The target is a DUF3303 domain-containing protein from a Chloroflexia bacterium.

Target sequence (residues carry no prefix): MTSVHDQQTNPRMQAAVAEWQALILAHYPSTTFIVGGAEDPEGVYVQAVVDVDDPDEVAEVFIDRMIDLQVEDGLPIYVVPVRTPERRAALRQRQAAARTISV

Starting antibody Fv (H: is heavy and L: is light, each numbered sequentially): VH: QVQLVQSGAEVKKPGASVKVSCKASGYTFTGYFMNWVRQATGQGLEWMGGMYIVVGIKGYAQKFQGRVTMTTNTAISTAYMELSSLRSEDTAVYYCVRLNIEKKDGKVVRSLDPWGQGTLVTVSS VL: QSVLTQPPSASGTPGQRVTISCSGSSSNIGSNGVSWYQQLPGTAPKLLIYSNNYRHSGVPDRFSGSKSGTSASLAIGGLQSEDEADYYCAAEDKNKPFRWVFGGGTRLTVL

Predicted starting complex, target first:
């Protein structure tokens, strides 16, 4: 049985996490990362905090390789691009202003 | 058993929006892509977009970019597709369908299975 | 517009073998292979064949699939009246993340 803690200390998993960080940083240099485990599905999650309006665009950098690791290598690794807190706050302010100003 | 159950038929006026739900059961909802495919009466199948649920990344067909939004509520294993600025040509049956990617006989295999039962959306002119 | 090309119709009599073709490209059928879906009147599509030639669970062995280069074929042997349906080929496009394309569909009539 493989726990999330065992997966995080697995050398193949650690190498995969480092590969993702390097790949994303090459395209999005200000990215910060939160690496941890989660359930449903169980695995190692690499949360990439990226300064973009649309996190979905980041996926083109990593998605094919992530699927390959999951399917070919059986590694339960998940890369999750999210906005920075600053960009999320700015978007919430624009949404609130739009509702208030609506004619 | 693996099953997708969609919300009921909708009748909308041009310019409105519709939000179709798709509740999954019998598998780990978050570990798979969910796709949306529509079919106008007497026409073929048209892929609208897909989402890798747990990761939250989405792709939309160019034709629907700007009008379609895919979301989820993972607590209840439910996917949603919202189509805005409806026109009469949006009258169609809308299907949710899971993308299954797995290793079989040493190969990566991909298939659309299962399909939801479909949701008829009628945009009255 | 469809990236995968199918004949719009096909026909046969009970007991015959019919084939339905699907023509694609190196970026779809040639890379990711093909799957086939049956749609009976008034119902959702159902998976028949995936990864070119694997039958989905519960599909009779008279259904078979093949691929040569960028073209694929669905064969239905021992044709039965309940095979009257629309048949779609589908593939992922390798150049766009997980974009699916469908053939235009083939309406099979059993005479």

All structures and binding effects here are computed, and however plausible they seem, none has been measured.

The starting design is the first reference. In it, H:V55 in CDR-H2 rests against target Y78 and V80, and H:E102 in CDR-H3 grazes V71. Could you check whether V to M at position H:55, with E to I at position H:102, gives the target a stronger predicted partner?

Result: No, a weaker one, so the reference stays. H:M55 also reaches M66 and V79, while H:I102 still only grazes V71. The wider contact does not explain the loss.

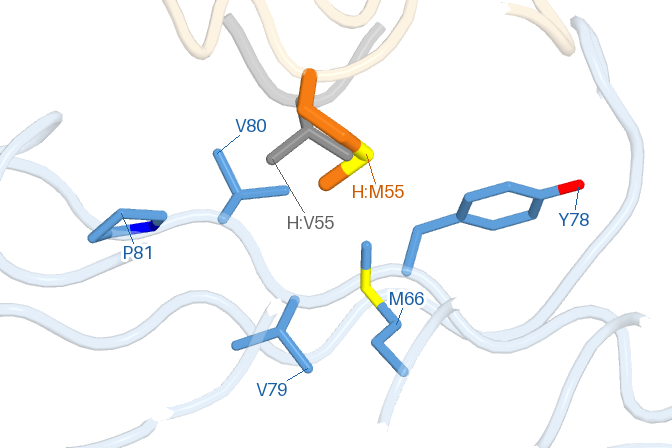
V to M at position H:55 beside target M66, Y78 and V80, with the old side chain gray, the new one orange and target residues blue. These views use one predicted model apiece and draw its polar contacts as dashes; the discussion ignores those that don't recur across predictions.

H:K58 in CDR-H2 forms a salt bridge and a backbone hydrogen bond with D56, and L:F98 in CDR-L3 lies against I63 and I67. Is predicted binding diminished by K to R at position H:58 with F to V at position L:98?

Result: Yes, greatly. H:R58 keeps the hydrogen bond but loses the salt bridge, and the smaller L:V98 makes no lasting contact. Either loss could be responsible.

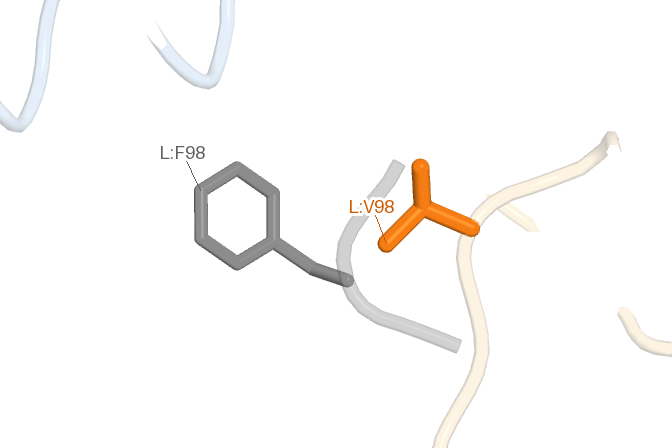
F to V at position L:98, with the old binder overlaid on the new pose and no target residue near enough to draw.

H:T30 in CDR-H1 hydrogen-bonds to loop residue D40, and L:P97 in CDR-L3 touches I63. True or false: T to R at position H:30, with P to V at position L:97, strengthens predicted binding.

Result: True, it improves, and this candidate becomes the reference. H:R30 keeps a hydrogen bond to the D40 backbone and adds a salt bridge, while L:V97 touches both E60 and I63. A positive charge plausibly suits the acidic loop, though either replacement may contribute.

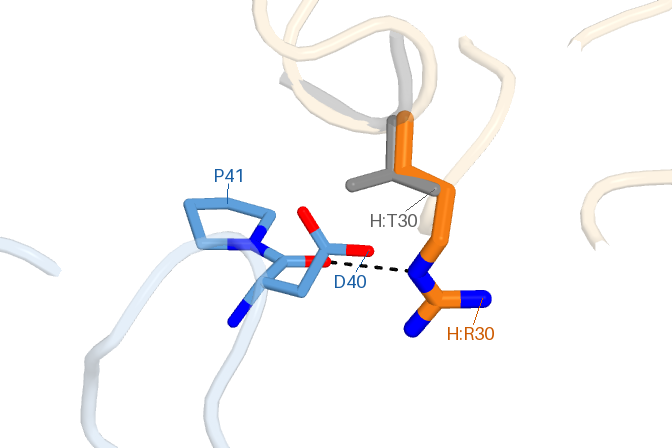
T to R at position H:30 beside target D40 and P41.

H:I57 in CDR-H2 now contacts A59, F62, I63 and P81, and L:V97 meets E60 and I63. Will I to F at position H:57, with V to P at position L:97, let the modelled binder engage the target more strongly?

Result: Yes, more strongly, and both replacements enter the reference. H:F57 lies along D56, A59, E60 and I63, and the restored proline touches D64. The flat ring may cover this helical surface better. The gain comes even though H:R30 loses its salt bridge.

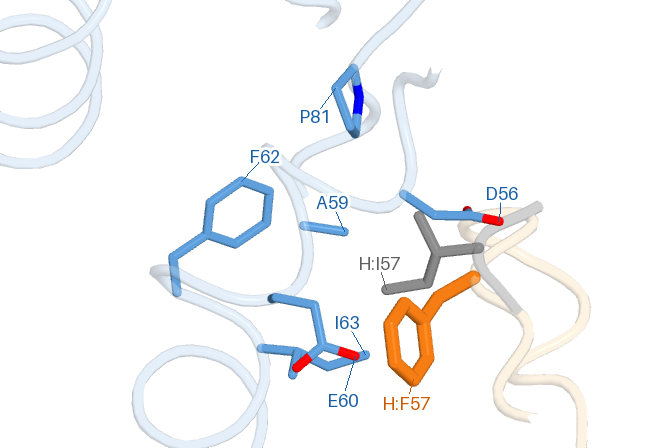
I to F at position H:57 among target D56, A59, E60 and I63.

H:F33 in CDR-H1 touches I63 and I67. H:Y52 in CDR-H2 sits against I63, M66 and I67 and hydrogen-bonds to Q70. Does F to M at position H:33, with Y to G at position H:52, leave predicted binding intact?

Result: No, it is severely impaired, and the reference stays. The complex cannot be modelled reliably, so new contacts are unknown. Removing both rings probably strips the cover from a hydrophobic patch.

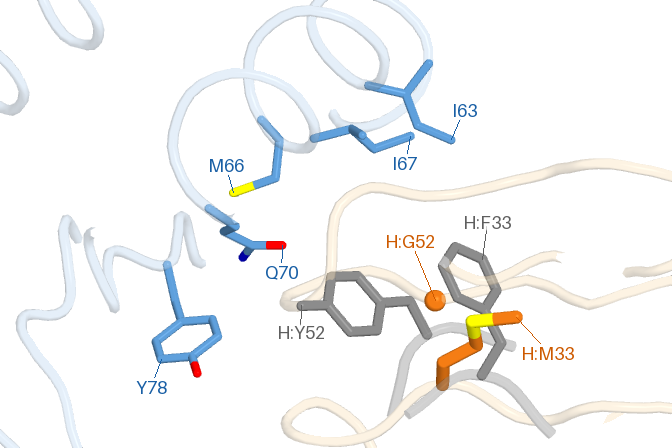
Y to G at position H:52 and F to M at position H:33, with target I63, M66, I67 and Q70.

The same rings cover I63 and I67 in the reference. Is a candidate with F to K at position H:33 and Y to L at position H:52 predicted to be worse at binding?

Result: Yes, far worse, with no dependable placement on the target. Leucine is hydrophobic but cannot hydrogen-bond to Q70, and lysine may bring a charge to a nonpolar surface.

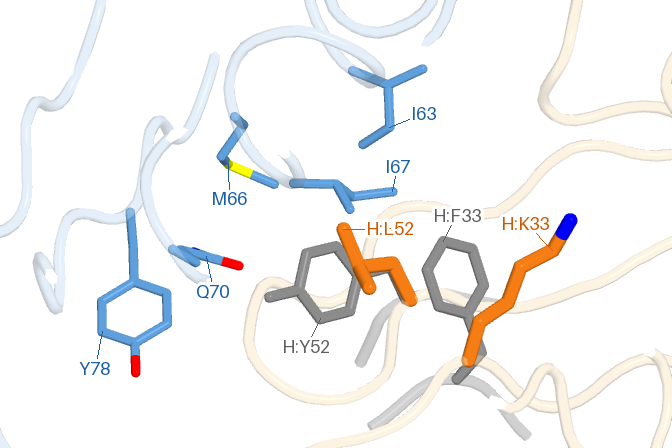
Y to L at position H:52 and F to K at position H:33, with target I63, M66, I67 and Q70.

H:R30 holds D40, H:Y52 spans the helix from I63 to Q70, and L:R99 in CDR-L3 forms a salt bridge with E60. Do R to K at position H:30, Y to I at position H:52 and R to Y at position L:99 give the target a stronger predicted partner?

Result: No, a much weaker one, whose position on the target is uncertain. Losing H:Y52 is the common thread with the previous two candidates, but removing the charge facing E60 may also matter.

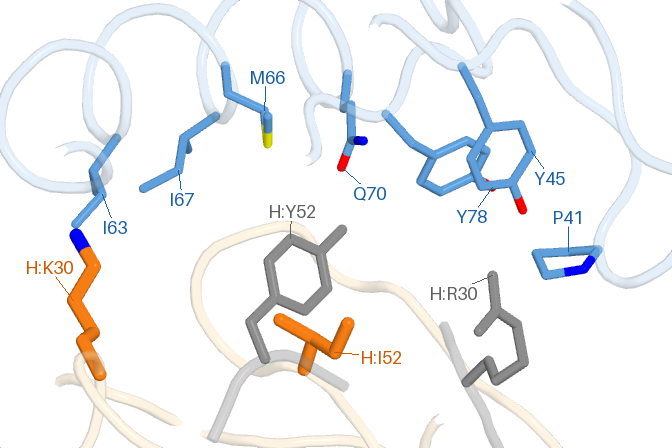
Y to I at position H:52 and R to K at position H:30, with target P41, Y45, M66 and Q70.

H:R110 in CDR-H3 forms a salt bridge with D64, while L:K96 in CDR-L3 has no stable contact. Is predicted binding diminished by R to H at position H:110 with K to W at position L:96?

Result: Yes, it is diminished. Neither new residue holds the target. Histidine is shorter than arginine and mostly uncharged, so the missing salt bridge is a likely cause.

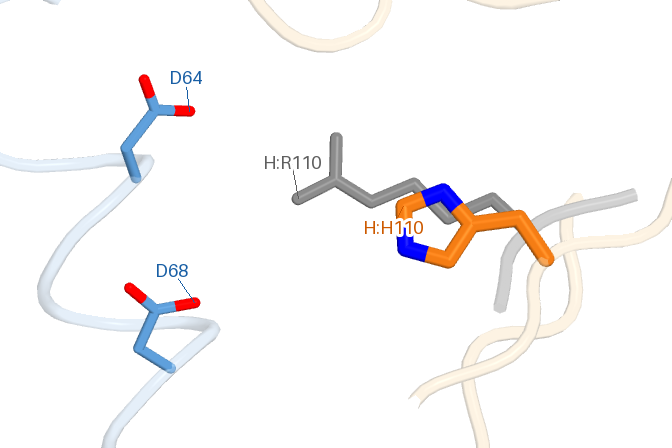
R to H at position H:110 near target D64 and D68.

In the unchanged reference, H:R30 hydrogen-bonds to D40, H:Y52 does so to Q70, and H:R110 pairs with D64. True or false: R to T at position H:30, Y to F at position H:52 and R to D at position H:110 together strengthen predicted binding.

Result: False; it gets much weaker. H:T30 still bonds to D40. H:F52 keeps the hydrophobic contacts but lacks the hydroxyl for Q70, and H:D110 loses D64, which probably repels it. The complex can still be modelled, hinting that a ring at H:52 helps seat the binder.

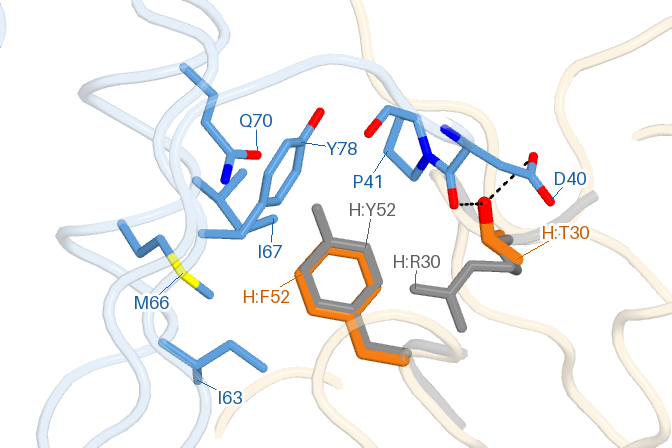
Y to F at position H:52 and R to T at position H:30, with target D40, M66, I67 and Q70.

H:Y52 shares target I67 with H:I101 in CDR-H3, which also touches V71. Will Y to S at position H:52, with I to M at position H:101, let the modelled binder engage more strongly?

Result: No, far less strongly, and no trustworthy arrangement emerges. Serine has a hydroxyl but is probably too short to reach Q70 or cover the helix. The methionine's effect cannot be separated.

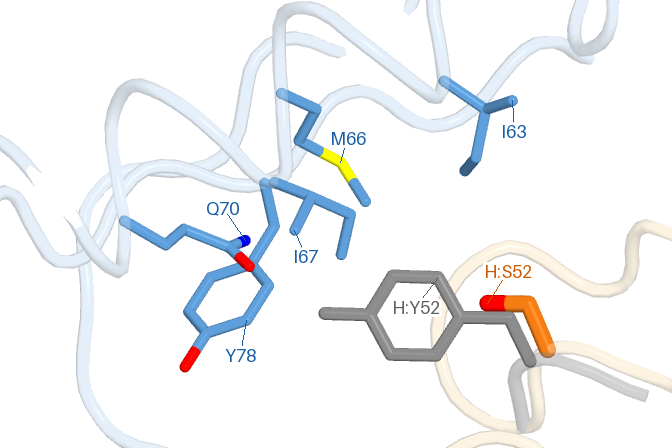
Y to S at position H:52 near target I63, M66, I67 and Q70.

H:G56 in CDR-H2 brushes D56, H:F57 covers the helix from D56 to I63, and L:P97 touches D64. Do G to K at position H:56, F to I at position H:57 and P to I at position L:97 leave predicted binding intact?

Result: No, they impair it. H:K56 gains no salt bridge, and L:I97 moves to E60 and I63. H:I57 meets A59, F62 and P81, giving up much of the helical surface the ring covered, which may account for the drop.

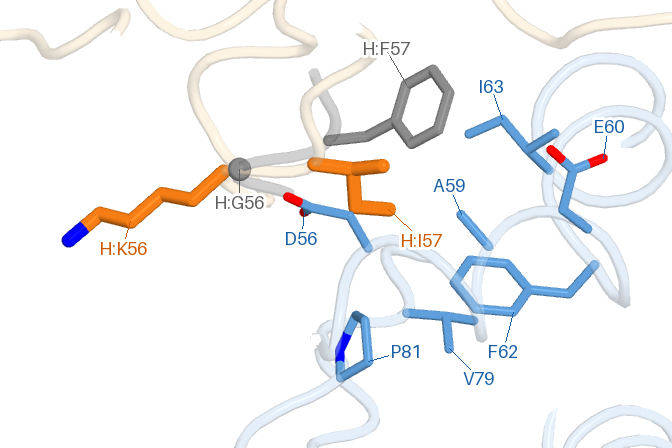
F to I at position H:57 and G to K at position H:56, with target D56, A59, F62 and P81.

H:F57 lies along D56, A59, E60 and I63, and L:F98 touches I63, D64 and I67. Is a candidate with F to I at position H:57 and F to R at position L:98 predicted to bind worse than the reference?

Result: Yes, it is worse. H:I57 again leaves D56 and E60. L:R98 forms a salt bridge with D64, but H:R110 and L:R99 lose theirs. The added arginine may compete with its neighbours for the acidic surface.

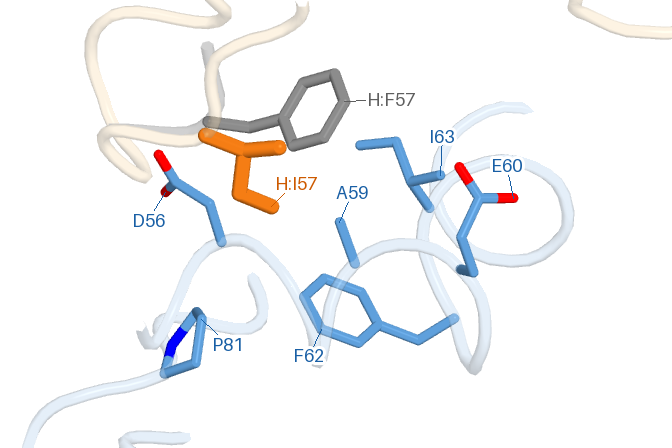
F to I at position H:57 among target A59, F62, I63 and P81.

H:V55 now touches only M66, L:E92 in CDR-L3 has no persistent contact, and L:F98 meets I63, D64 and I67. Could you check whether V to I at position H:55, E to Q at position L:92 and F to I at position L:98 give the target a stronger predicted partner?

Result: Yes, a stronger partner, and all three enter the reference. H:I55 spans M66 and V80, plausibly filling the space between helix and strand. L:I98 touches I63 and makes a backbone hydrogen bond with D64, while H:R110 gains a bond to the D64 backbone. L:Q92 makes no lasting contact, though shedding a negative charge may suit this acidic target. The credit cannot be divided.

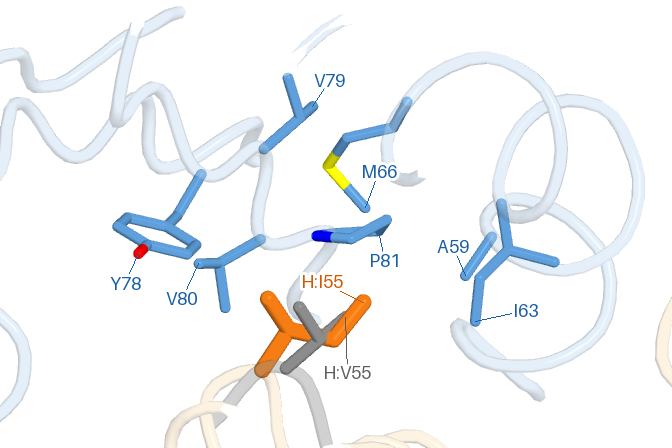
V to I at position H:55 among target M66, Y78 and V80.

H:I55 bridges M66 and V80, and L:I98 engages I63 and D64. Is predicted binding diminished by I to Q at position H:55 with I to F at position L:98?

Result: Yes, sharply. H:Q55 hydrogen-bonds to the V79 backbone and touches V80 and P81, but leaves M66. L:F98 regains I67, while both backbone bonds with D64 vanish. A polar amide may be a poor match for the hydrophobic site around H:55.

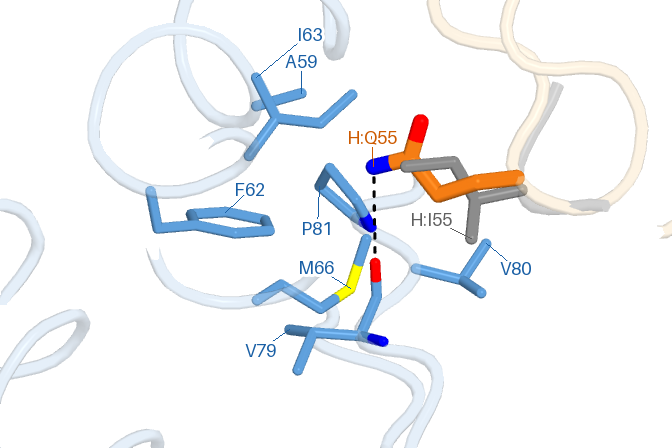
I to Q at position H:55 beside target M66, V79, V80 and P81.

H:F33 touches I63, H:I55 meets M66 and V80, and H:I101 meets I67 and V71. True or false: F to A at position H:33, I to V at position H:55 and I to V at position H:101 together strengthen predicted binding.

Result: False; it weakens greatly. H:A33 loses contact, H:V55 trades V80 for I63, and H:V101 keeps its partners. The H:K58 salt bridge and the L:I98 contacts also disappear, suggesting that smaller side chains loosen the wider interface.

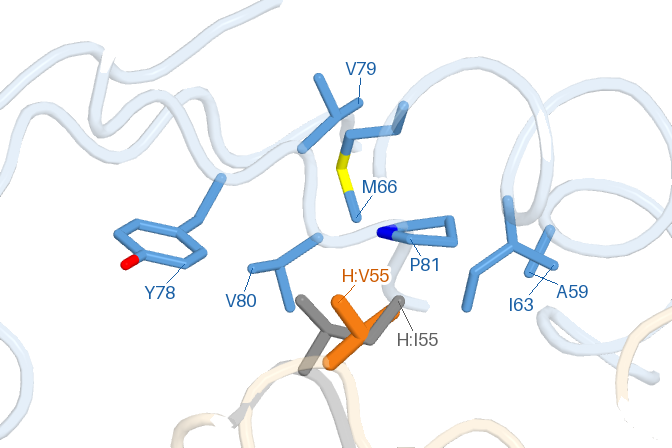
I to V at position H:55 among target I63, M66 and V80.

H:R30 touches D40 and bonds to its backbone, and H:I55 still spans M66 and V80. Will R to T at position H:30, with I to V at position H:55, let the modelled binder engage more strongly?

Result: No, much less strongly. H:T30 hydrogen-bonds to D40, but H:V55 loses M66 and H:K58 loses its salt bridge. Isoleucine's reach and arginine's charge may both matter, although these modest contact changes do not fully explain so large a drop.

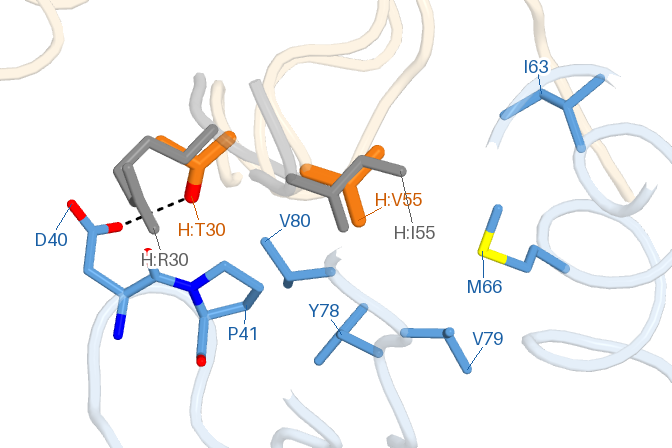
I to V at position H:55 and R to T at position H:30, with target D40, M66 and V80.

H:Y52 covers the hydrophobic patch and bonds to Q70, H:G56 skims D56, and H:R110 forms salt bridges with D64 and D68. Do Y to R at position H:52, G to S at position H:56 and R to G at position H:110 leave predicted binding intact?

Result: No, it is badly impaired, and the binder cannot be placed with confidence. Losing both the aromatic anchor and the charge facing D64 and D68 is the likely reason.

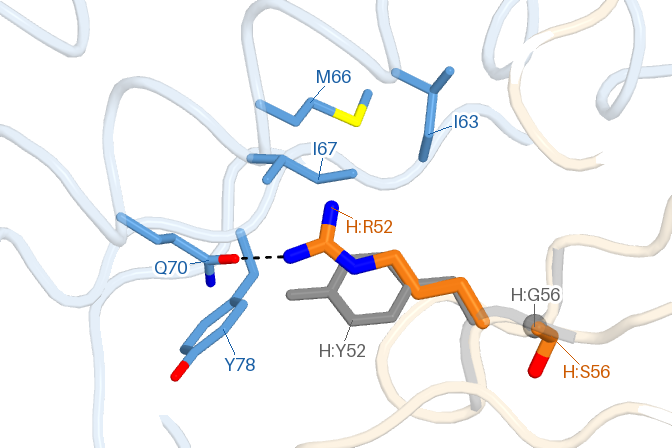
Y to R at position H:52 and G to S at position H:56, with target I63, M66, I67 and Q70.

The best design is therefore the standing reference, which differs from the start by H:R30, H:I55, H:F57, L:Q92 and L:I98. It is predicted to bind far better than the start, with a confidently modelled interface.

Final sequence: VH: QVQLVQSGAEVKKPGASVKVSCKASGYTFRGYFMNWVRQATGQGLEWMGGMYIVIGFKGYAQKFQGRVTMTTNTAISTAYMELSSLRSEDTAVYYCVRLNIEKKDGKVVRSLDPWGQGTLVTVSS VL: QSVLTQPPSASGTPGQRVTISCSGSSSNIGSNGVSWYQQLPGTAPKLLIYSNNYRHSGVPDRFSGSKSGTSASLAIGGLQSEDEADYYCAAQDKNKPIRWVFGGGTRLTVL

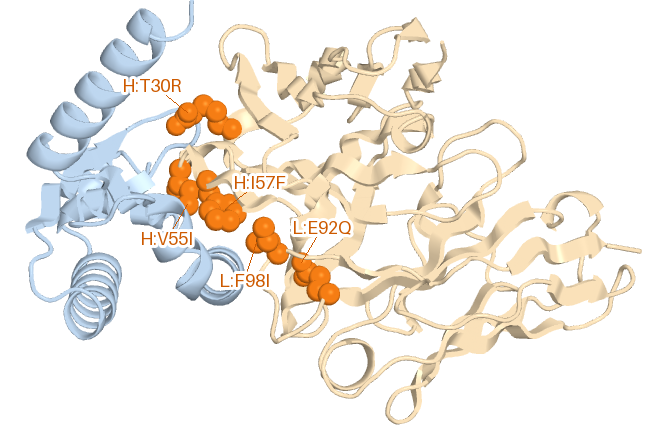
The final complex, with the target pale blue, the binder pale orange and side chains that differ from the start as orange spheres.

The predictions favor hydrophobic cover over target I63, M66, I67 and V71, supplied by H:F33, H:Y52, H:I101 and L:I98. Tyrosine at H:52 offers both a ring and a hydroxyl for Q70, and every candidate lacking it fares far worse, though always alongside other replacements. The models also favor a branched hydrophobic residue at H:55 long enough to span M66 and V80, and an aromatic ring at H:57 along the helix. H:V54, never varied, covers P41, Y45 and Y78.

Around this core, the predictions favor positive side chains facing acidic ones: H:R30 by D40, H:K58 at D56, L:R99 at E60, and H:R110 at D64 and D68. They argue against shrinking the core residues or making them polar, removing the charge at H:110, and adding contacts that displace existing salt bridges.